# Mutants of a minibinder against a DUF2187 domain-containing protein

Target, a DUF2187 domain-containing protein from unclassified Spounavirinae: MYHGNVEVRVSAFVTQEPEGKVELVVGDTYILLDRKGKYQFGRILELYDTHVIMQESDVQGAFTVYYVDIVRVVQRKEQTYERVSAQEG

Starting binder: SRRLERLREVFRELAELEARGDGEEFERVFERNRSLFLVFKDLRDVEEFLADLAREDGITQREFNVLMAVGEYAFREVARERQ

Predicted complex (target, then binder):
Amino acid sequence: MYHGNVEVRVSAFVTQEPEGKVELVVGDTYILLDRKGKYQFGRILELYDTHVIMQESDVQGAFTVYYVDIVRVVQRKEQTYERVSAQEG
Amino acid sequence: SRRLERLREVFRELAELEARGDGEEFERVFERNRSLFLVFKDLRDVEEFLADLAREDGITQREFNVLMAVGEYAFREVARERQ
């Protein structure tokens, strides 16, 4: 999140059984269960203090999921990029 | 497994029937395949199965919510019958 020329970065974890904690990572794709019993799909685009921005596909608008509404992470798929291990080390 | 592949096919068929409101055919298909749903120990099992299906088959959020409604119904129907 930007405040003028300042970027604030957020780290967020969902506490749930049996995993303990599941991190919300920008760039990864998630299936989230919300407090209304609905499932929210998408890639996390950004983490803010109170919410995440998600997008299901490139042709759809981004949408907001508030942390207080997240019941649990149903599935996390890491964005996989194969990189030469020493390339930027 | 072949049993899980059949279950995937039945889920997709039931979701389609639910979406178009064909309750008579929905019930016939469900009753014909009732025993397949005995593999689920709880609703978390249903959720995990359908999440894997969504990842593999490119199912949309809207379709997933229909599939979950079908899965919850099927699980509760089978659980009520006690095995």
């Amino acid at each position: 999140m930007y405040h003028g020329n300042v970027e604030v970065r957020v780290s967020a974890f969902v506490t749930q059984e049996p995993e303990g904690k599941v991190e919300l990572v920008v760039g990864d794709t998630y299936i989230l269960l919300d407090r209304k019993g609905k499932y929210q799909f998408g890639r996390i685009l950004e983490l803010y203090d109170t919410h995440v921005i998600m997008q299901e596909s490139d042709v759809q608008g981004a949408f907001t999921v508030y942390y207080v509404d997240i019941v649990r992470v149903v599935q996390r798929k890491e964005q996989t990029y194969e990189r030469v291990s020493a390339q930027e080390g | 497994s072949r049993r899980l592949e059949r279950l995937r096919e039945v889920f997709r068929e039931l979701a389609e029937l639910e979406a178009r409101g064909d309750g008579e055919e929905f019930e016939r298909v469900f009753e014909r395949n009732r025993s397949l749903f005995l593999v689920f120990k709880d609703l978390r099992d249903v959720e995990e199965f359908l999440a894997d299906l969504a990842r593999e088959d490119g199912i949309t959020q809207r379709e997933f919510n229909v599939l979950m409604a079908v899965g919850e119904y099927a699980f509760r129907e089978v659980a009520r019958e006690r095995q």

None of these binders has been made or assayed; all structures and binding effects are computed predictions.

## 1. Asp52 to Asn and Gln61 to Asp

The mutant with Asp52 to Asn and Gln61 to Asp is expected to bind more weakly than the parent sequence, here the starting binder. In helix 4, Gln61 hydrogen-bonds to target Gln40 and the Phe41 backbone. The shorter Asp loses these bonds and brings negative charge near target Glu56, a plausible cost. Position 52, in helix 3, only grazes target Gln75 either way, though its effect is not isolated.

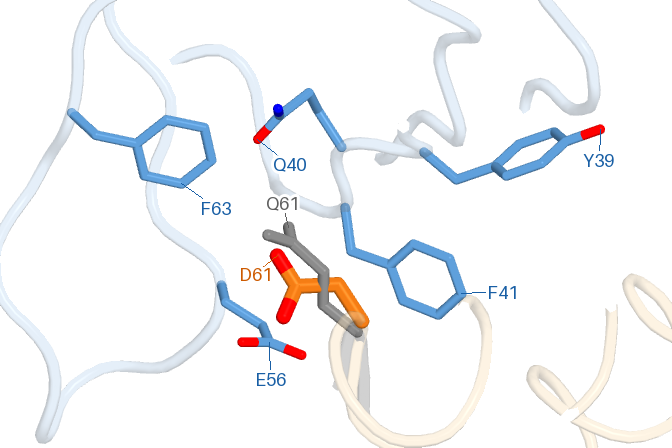
Gln61 to Asp beside target Tyr39, Gln40, Phe41 and Glu56, with the old side chain gray, the new one orange and target residues blue. These views use one predicted model apiece and draw its polar contacts as dashes; a bond that most other predictions lack is treated as absent in the text.

## 2. Phe64 to Leu

For Phe64 to Leu, the computed effect on binding is positive. Leu keeps the ring's contacts with target Tyr39 and Phe41 and adds Ile31, suggesting that a branched aliphatic side chain fits these hydrophobic strand residues better. This mutant becomes the parent sequence.

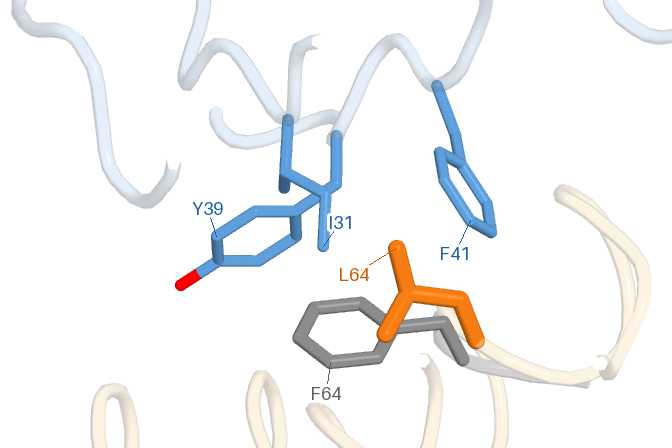
Phe64 to Leu with target Ile31, Tyr39 and Phe41.

## 3. Leu64 to Trp

The binder bearing Leu64 to Trp is predicted to fall far short of the parent sequence. Trp additionally reaches target Val74, but binder Asp52 and Arg55 lose hydrogen bonds to target Gln75 as others form nearby. The bulky indole may disturb how the helices sit.

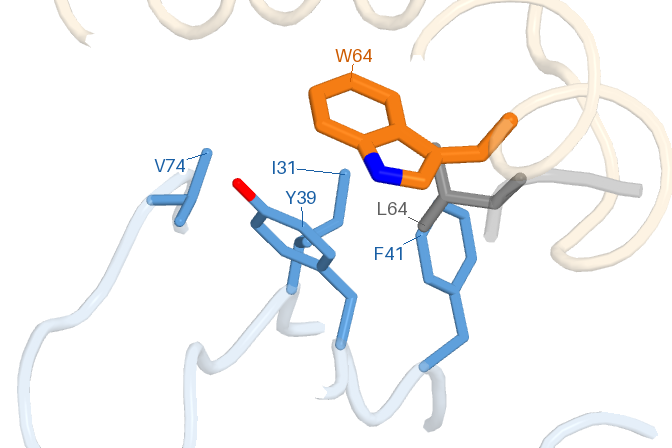
Leu64 to Trp with target Ile31, Tyr39, Phe41 and Val74.

## 4. Glu47 to Met and Ala51 to Leu

Introducing Glu47 to Met and Ala51 to Leu, both in helix 3, is expected to lower binding sharply. No reliable complex emerges. Met cannot reproduce the Glu47 salt bridge with target Arg72 or its hydrogen bond to Tyr39, and Leu adds bulk where Ala meets target Gln75. Either mutation could be responsible.

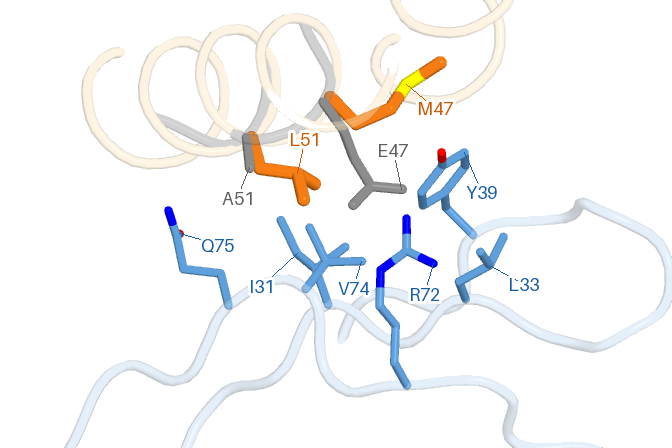
Glu47 to Met and Ala51 to Leu, overlaid on the parent's pose, near target Tyr39, Arg72, Val74 and Gln75.

## 5. Arg44 to Leu

With Arg44 to Leu, the binder is predicted to engage the target less readily. Arg44, in helix 3, lies along target Arg72 and hydrogen-bonds to the backbone of the target's loop residue Glu17. Leu loses that bond and scarcely reaches Arg72, which apparently outweighs removing the like-charge pairing.

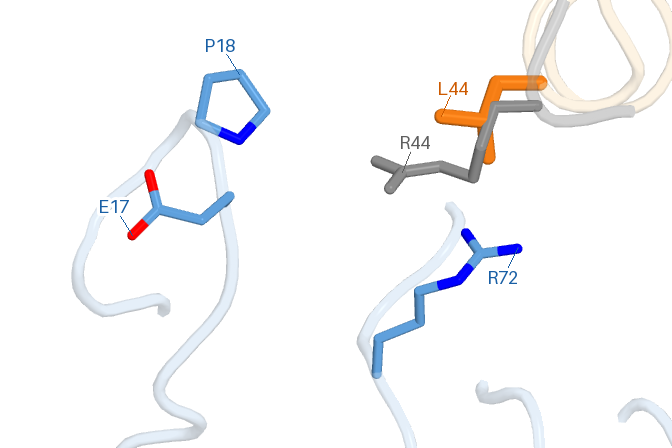
Arg44 to Leu with target Glu17, Pro18 and Arg72.

## 6. Met68 to Ala

Met68 to Ala is predicted to make a much looser binder. Ala still meets target Tyr39 from helix 4, but binder Arg44 loses its bond to target Glu17, and Leu64 its contact with target Phe41. The long Met side chain may steady the wider interface.

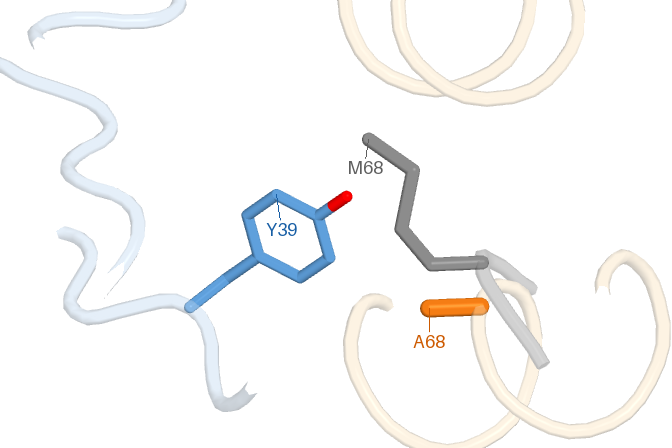
Met68 to Ala with target Tyr39.

## 7. Met68 to His

The Met68 to His mutant is expected to bind far more weakly than the parent sequence. Its placement on the target is uncertain. A rigid, polar ring seems a poor substitute for flexible, hydrophobic Met against target Tyr39.

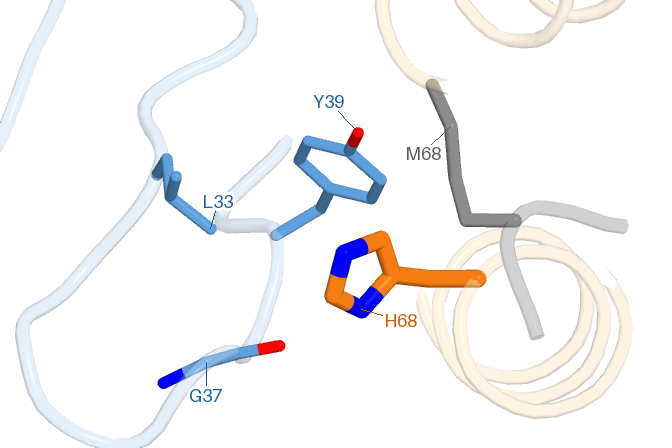
Met68 to His with target Leu33, Gly37 and Tyr39.

## 8. Ala51 to Thr

For Ala51 to Thr, the computed effect on binding is strongly negative. Ala rests against target Gln75; Thr hydrogen-bonds to it and touches Ile31 and Val74. However, binder Arg44 loses its bond to target Glu17 and Leu64 leaves target Phe41, suggesting that the added bulk shifts the binder.

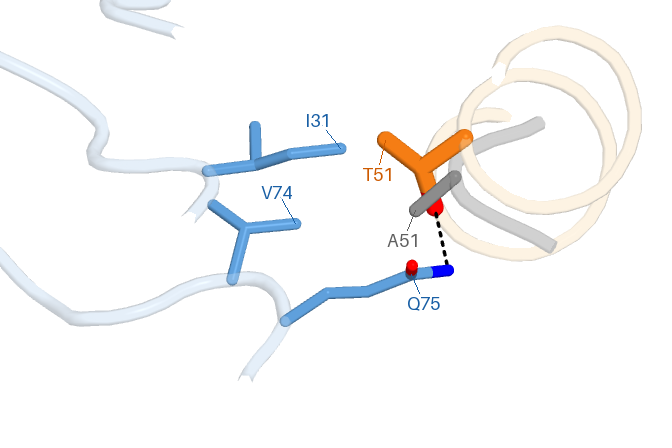
Ala51 to Thr with target Ile31, Val74 and Gln75.

## 9. Ala51 to Phe

The binder bearing Ala51 to Phe is predicted to perform far worse than the parent sequence. No dependable binding mode is found. Helix 3 probably approaches target Gln75 too closely here to admit a ring.

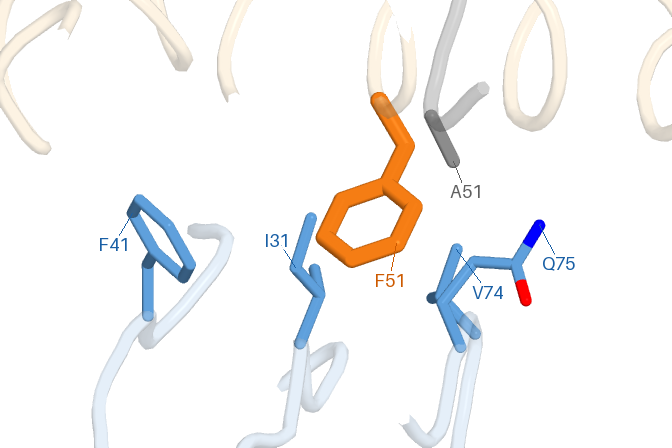
Ala51 to Phe with target Ile31, Phe41, Val74 and Gln75.

## 10. Ile59 to Leu and Gln61 to Gly

Introducing Ile59 to Leu and Gln61 to Gly is expected to raise binding. Loop position 59 only brushes target Phe41 with either residue. Gly61 gives up the contacts of Gln with target Gln40 and Phe41, keeping the backbone hydrogen bond to Glu56. The contacts do not explain the gain, and neither mutation can be credited alone. Both enter the parent sequence.

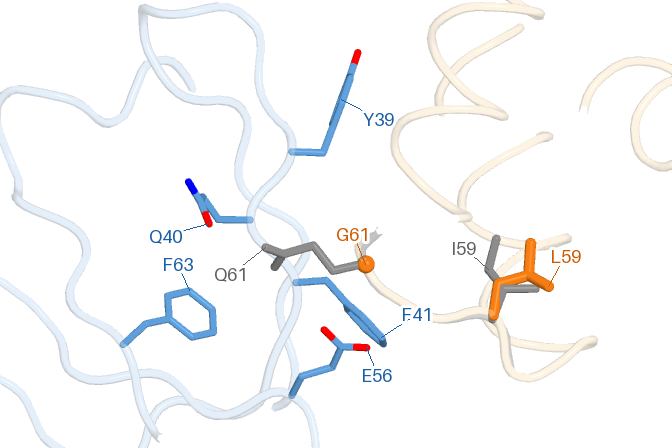
Gln61 to Gly and Ile59 to Leu near target Gln40, Phe41 and Glu56.

## 11. Glu18 to Leu

With Glu18 to Leu, the binder is predicted to bind less readily. Neither residue at this helix 1 position makes lasting contact with the target, so the interface offers no explanation.

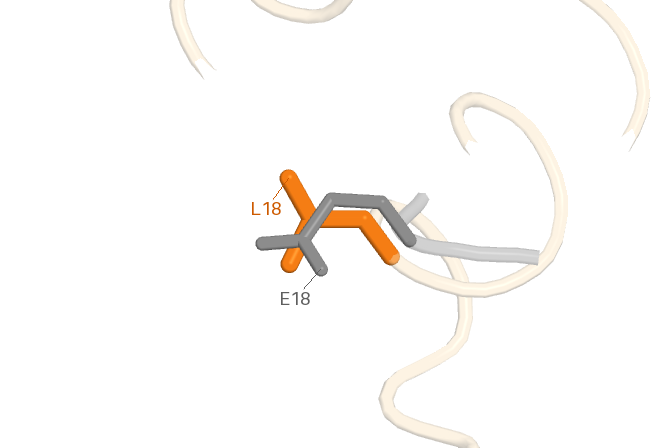
Glu18 to Leu, with no target residue near enough to draw.

## 12. Glu47 to Ser and Ala51 to Thr

Together, Glu47 to Ser and Ala51 to Thr are expected to loosen binding greatly. The complex cannot be modelled reliably. Ser lacks the charge and reach to pair with target Arg72, but Thr51 is already strongly unfavorable alone, so the cost of Ser is unknown.

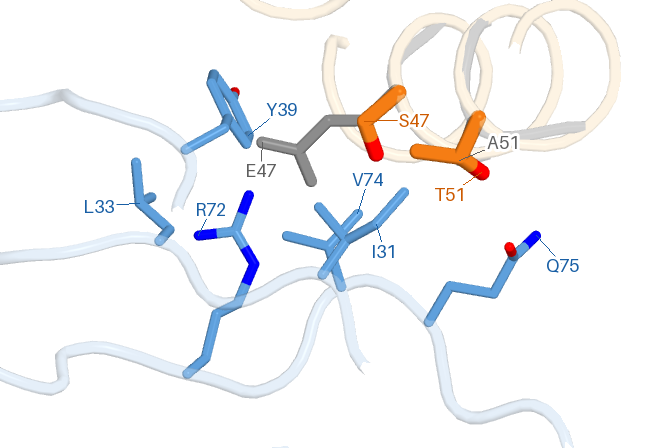
Glu47 to Ser and Ala51 to Thr, overlaid on the parent's pose, near target Tyr39, Arg72, Val74 and Gln75.

## 13. Ala51 to Gln

The Ala51 to Gln mutant is predicted to show much weaker binding than the parent sequence. It adopts no well-defined position on the target. Flexible, polar Gln fares poorly, as Thr and Phe do, pointing to size as the constraint beside target Gln75.

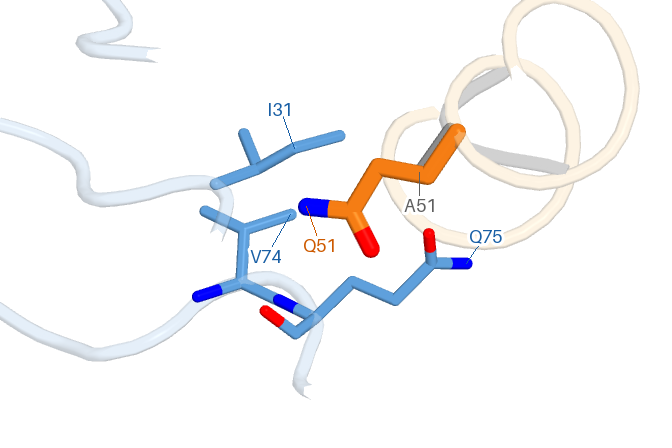
Ala51 to Gln, overlaid on the parent's pose, with target Ile31, Val74 and Gln75.

## 14. Arg55 to Phe

For Arg55 to Phe, the computed effect on binding is positive. Arg55, in helix 3, sits against the similarly charged target Lys77. Phe spreads across target Thr29, Ile31, Phe41, Gln75, Arg76 and Lys77, and binder Ala54 gains contact with Phe41. Burying this surface and removing the repulsion probably both help. Phe55 joins the parent sequence.

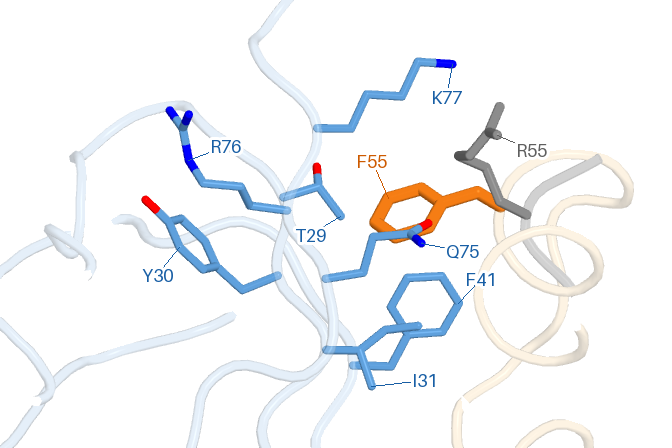
Arg55 to Phe with target Thr29, Ile31, Phe41, Gln75, Arg76 and Lys77.

## 15. Ala51 to Gln and Asn65 to Gln

The binder bearing Ala51 to Gln and Asn65 to Gln is predicted to trail the parent sequence badly. No convincing complex forms. Lengthening Asn65 in helix 4 could disrupt its hydrogen bond to the target Tyr39 backbone, although Gln51 alone may account for the loss.

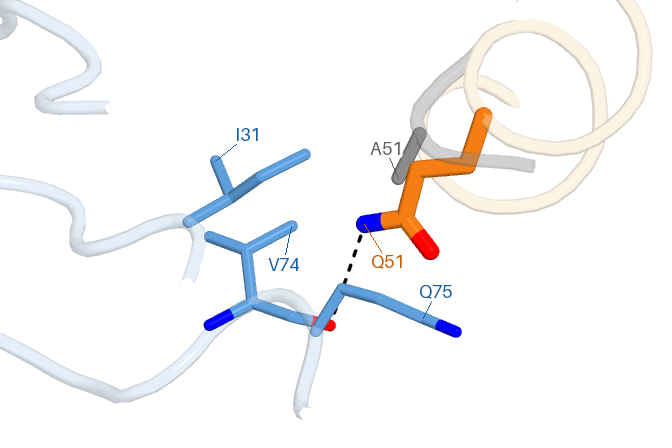
Ala51 to Gln with target Ile31, Val74 and Gln75.

## 16. Gly61 to Ala

Introducing Gly61 to Ala is expected to leave binding about the same. The hydrogen bond to target Glu56 comes from the binder's backbone and persists, so a methyl group appears tolerated. The parent sequence keeps Gly.

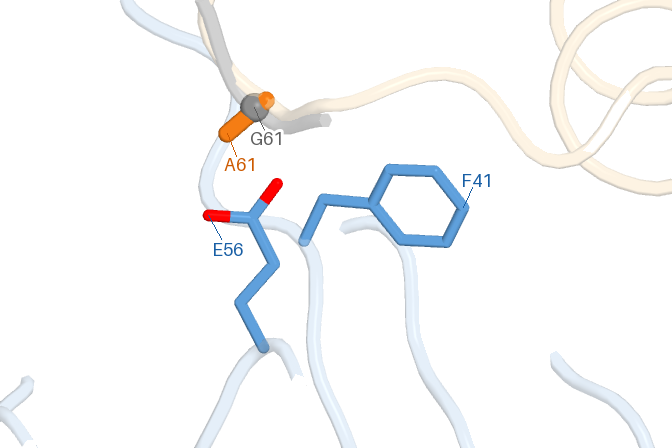
Gly61 to Ala with target Phe41 and Glu56.

## 17. Ala54 to Val and Leu64 to Gln

With Ala54 to Val and Leu64 to Gln, the binder is predicted to bind far less readily. Its bound position is unresolved. Val may crowd target Phe41, while Gln puts a polar amide where Leu covers target Ile31, Tyr39 and Phe41. Their effects cannot be separated.

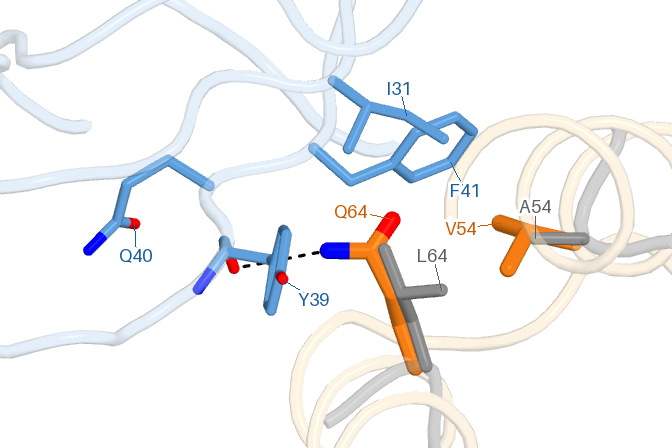
Leu64 to Gln and Ala54 to Val near target Ile31, Tyr39 and Phe41.

## 18. Gly61 to Glu and Leu64 to Phe

Gly61 to Glu with Leu64 to Phe is predicted to give a far looser binder. Glu contacts target Tyr39, Gln40 and Phe41 but, like Asp in mutant 1, brings negative charge near Glu56. Phe64 reverses the favorable mutation of mutant 2, and both it and binder Ala54 lose touch with target Phe41. Both mutations may contribute.

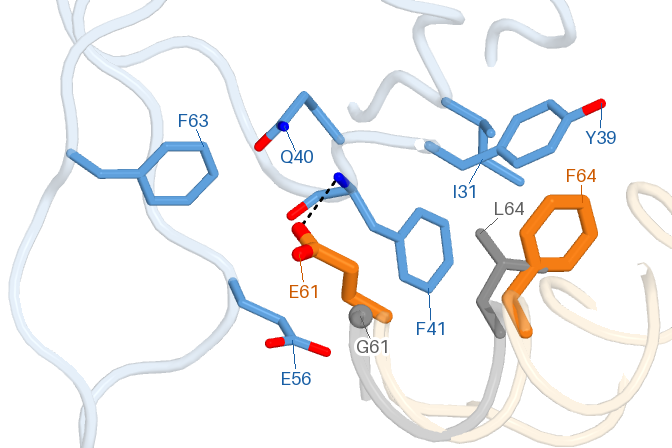
Gly61 to Glu and Leu64 to Phe near target Ile31, Tyr39, Phe41 and Glu56.

## Best design and target preferences

Mutant 14 is the best design, carrying Arg55 to Phe, Ile59 to Leu, Gln61 to Gly and Phe64 to Leu. It is predicted to bind far better than the starting binder, through a confidently modelled interface.

Final sequence: SRRLERLREVFRELAELEARGDGEEFERVFERNRSLFLVFKDLRDVEEFLADLAFEDGLTGRELNVLMAVGEYAFREVARERQ

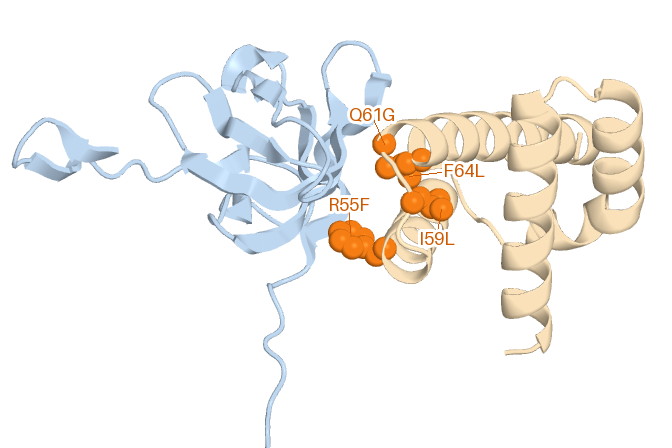
The final complex, with the target pale blue, the binder pale orange and side chains that differ from the start as orange spheres.

The predictions favor hydrophobic coverage of target Ile31, Tyr39 and Phe41 from helices 3 and 4, with aromatic Phe at binder position 55, mid-sized Leu at 64 and flexible Met at 68. Around this patch, Arg44 bonds to the target Glu17 backbone. Glu47 pairs with target Arg72 and Tyr39, and Asn65 bonds to the Tyr39 backbone; both seem worth keeping, though neither is mutated alone.

Small residues are favored where the binder approaches closely: Ala at 51, Gly or Ala at 61, and possibly Ala at 54. The predictions argue against enlarging position 51, placing large rings at 64 and replacing Met68 with Ala or His. More tentatively, they disfavor acidic residues at 61, near target Glu56, and positive charge at 55, near target Lys77.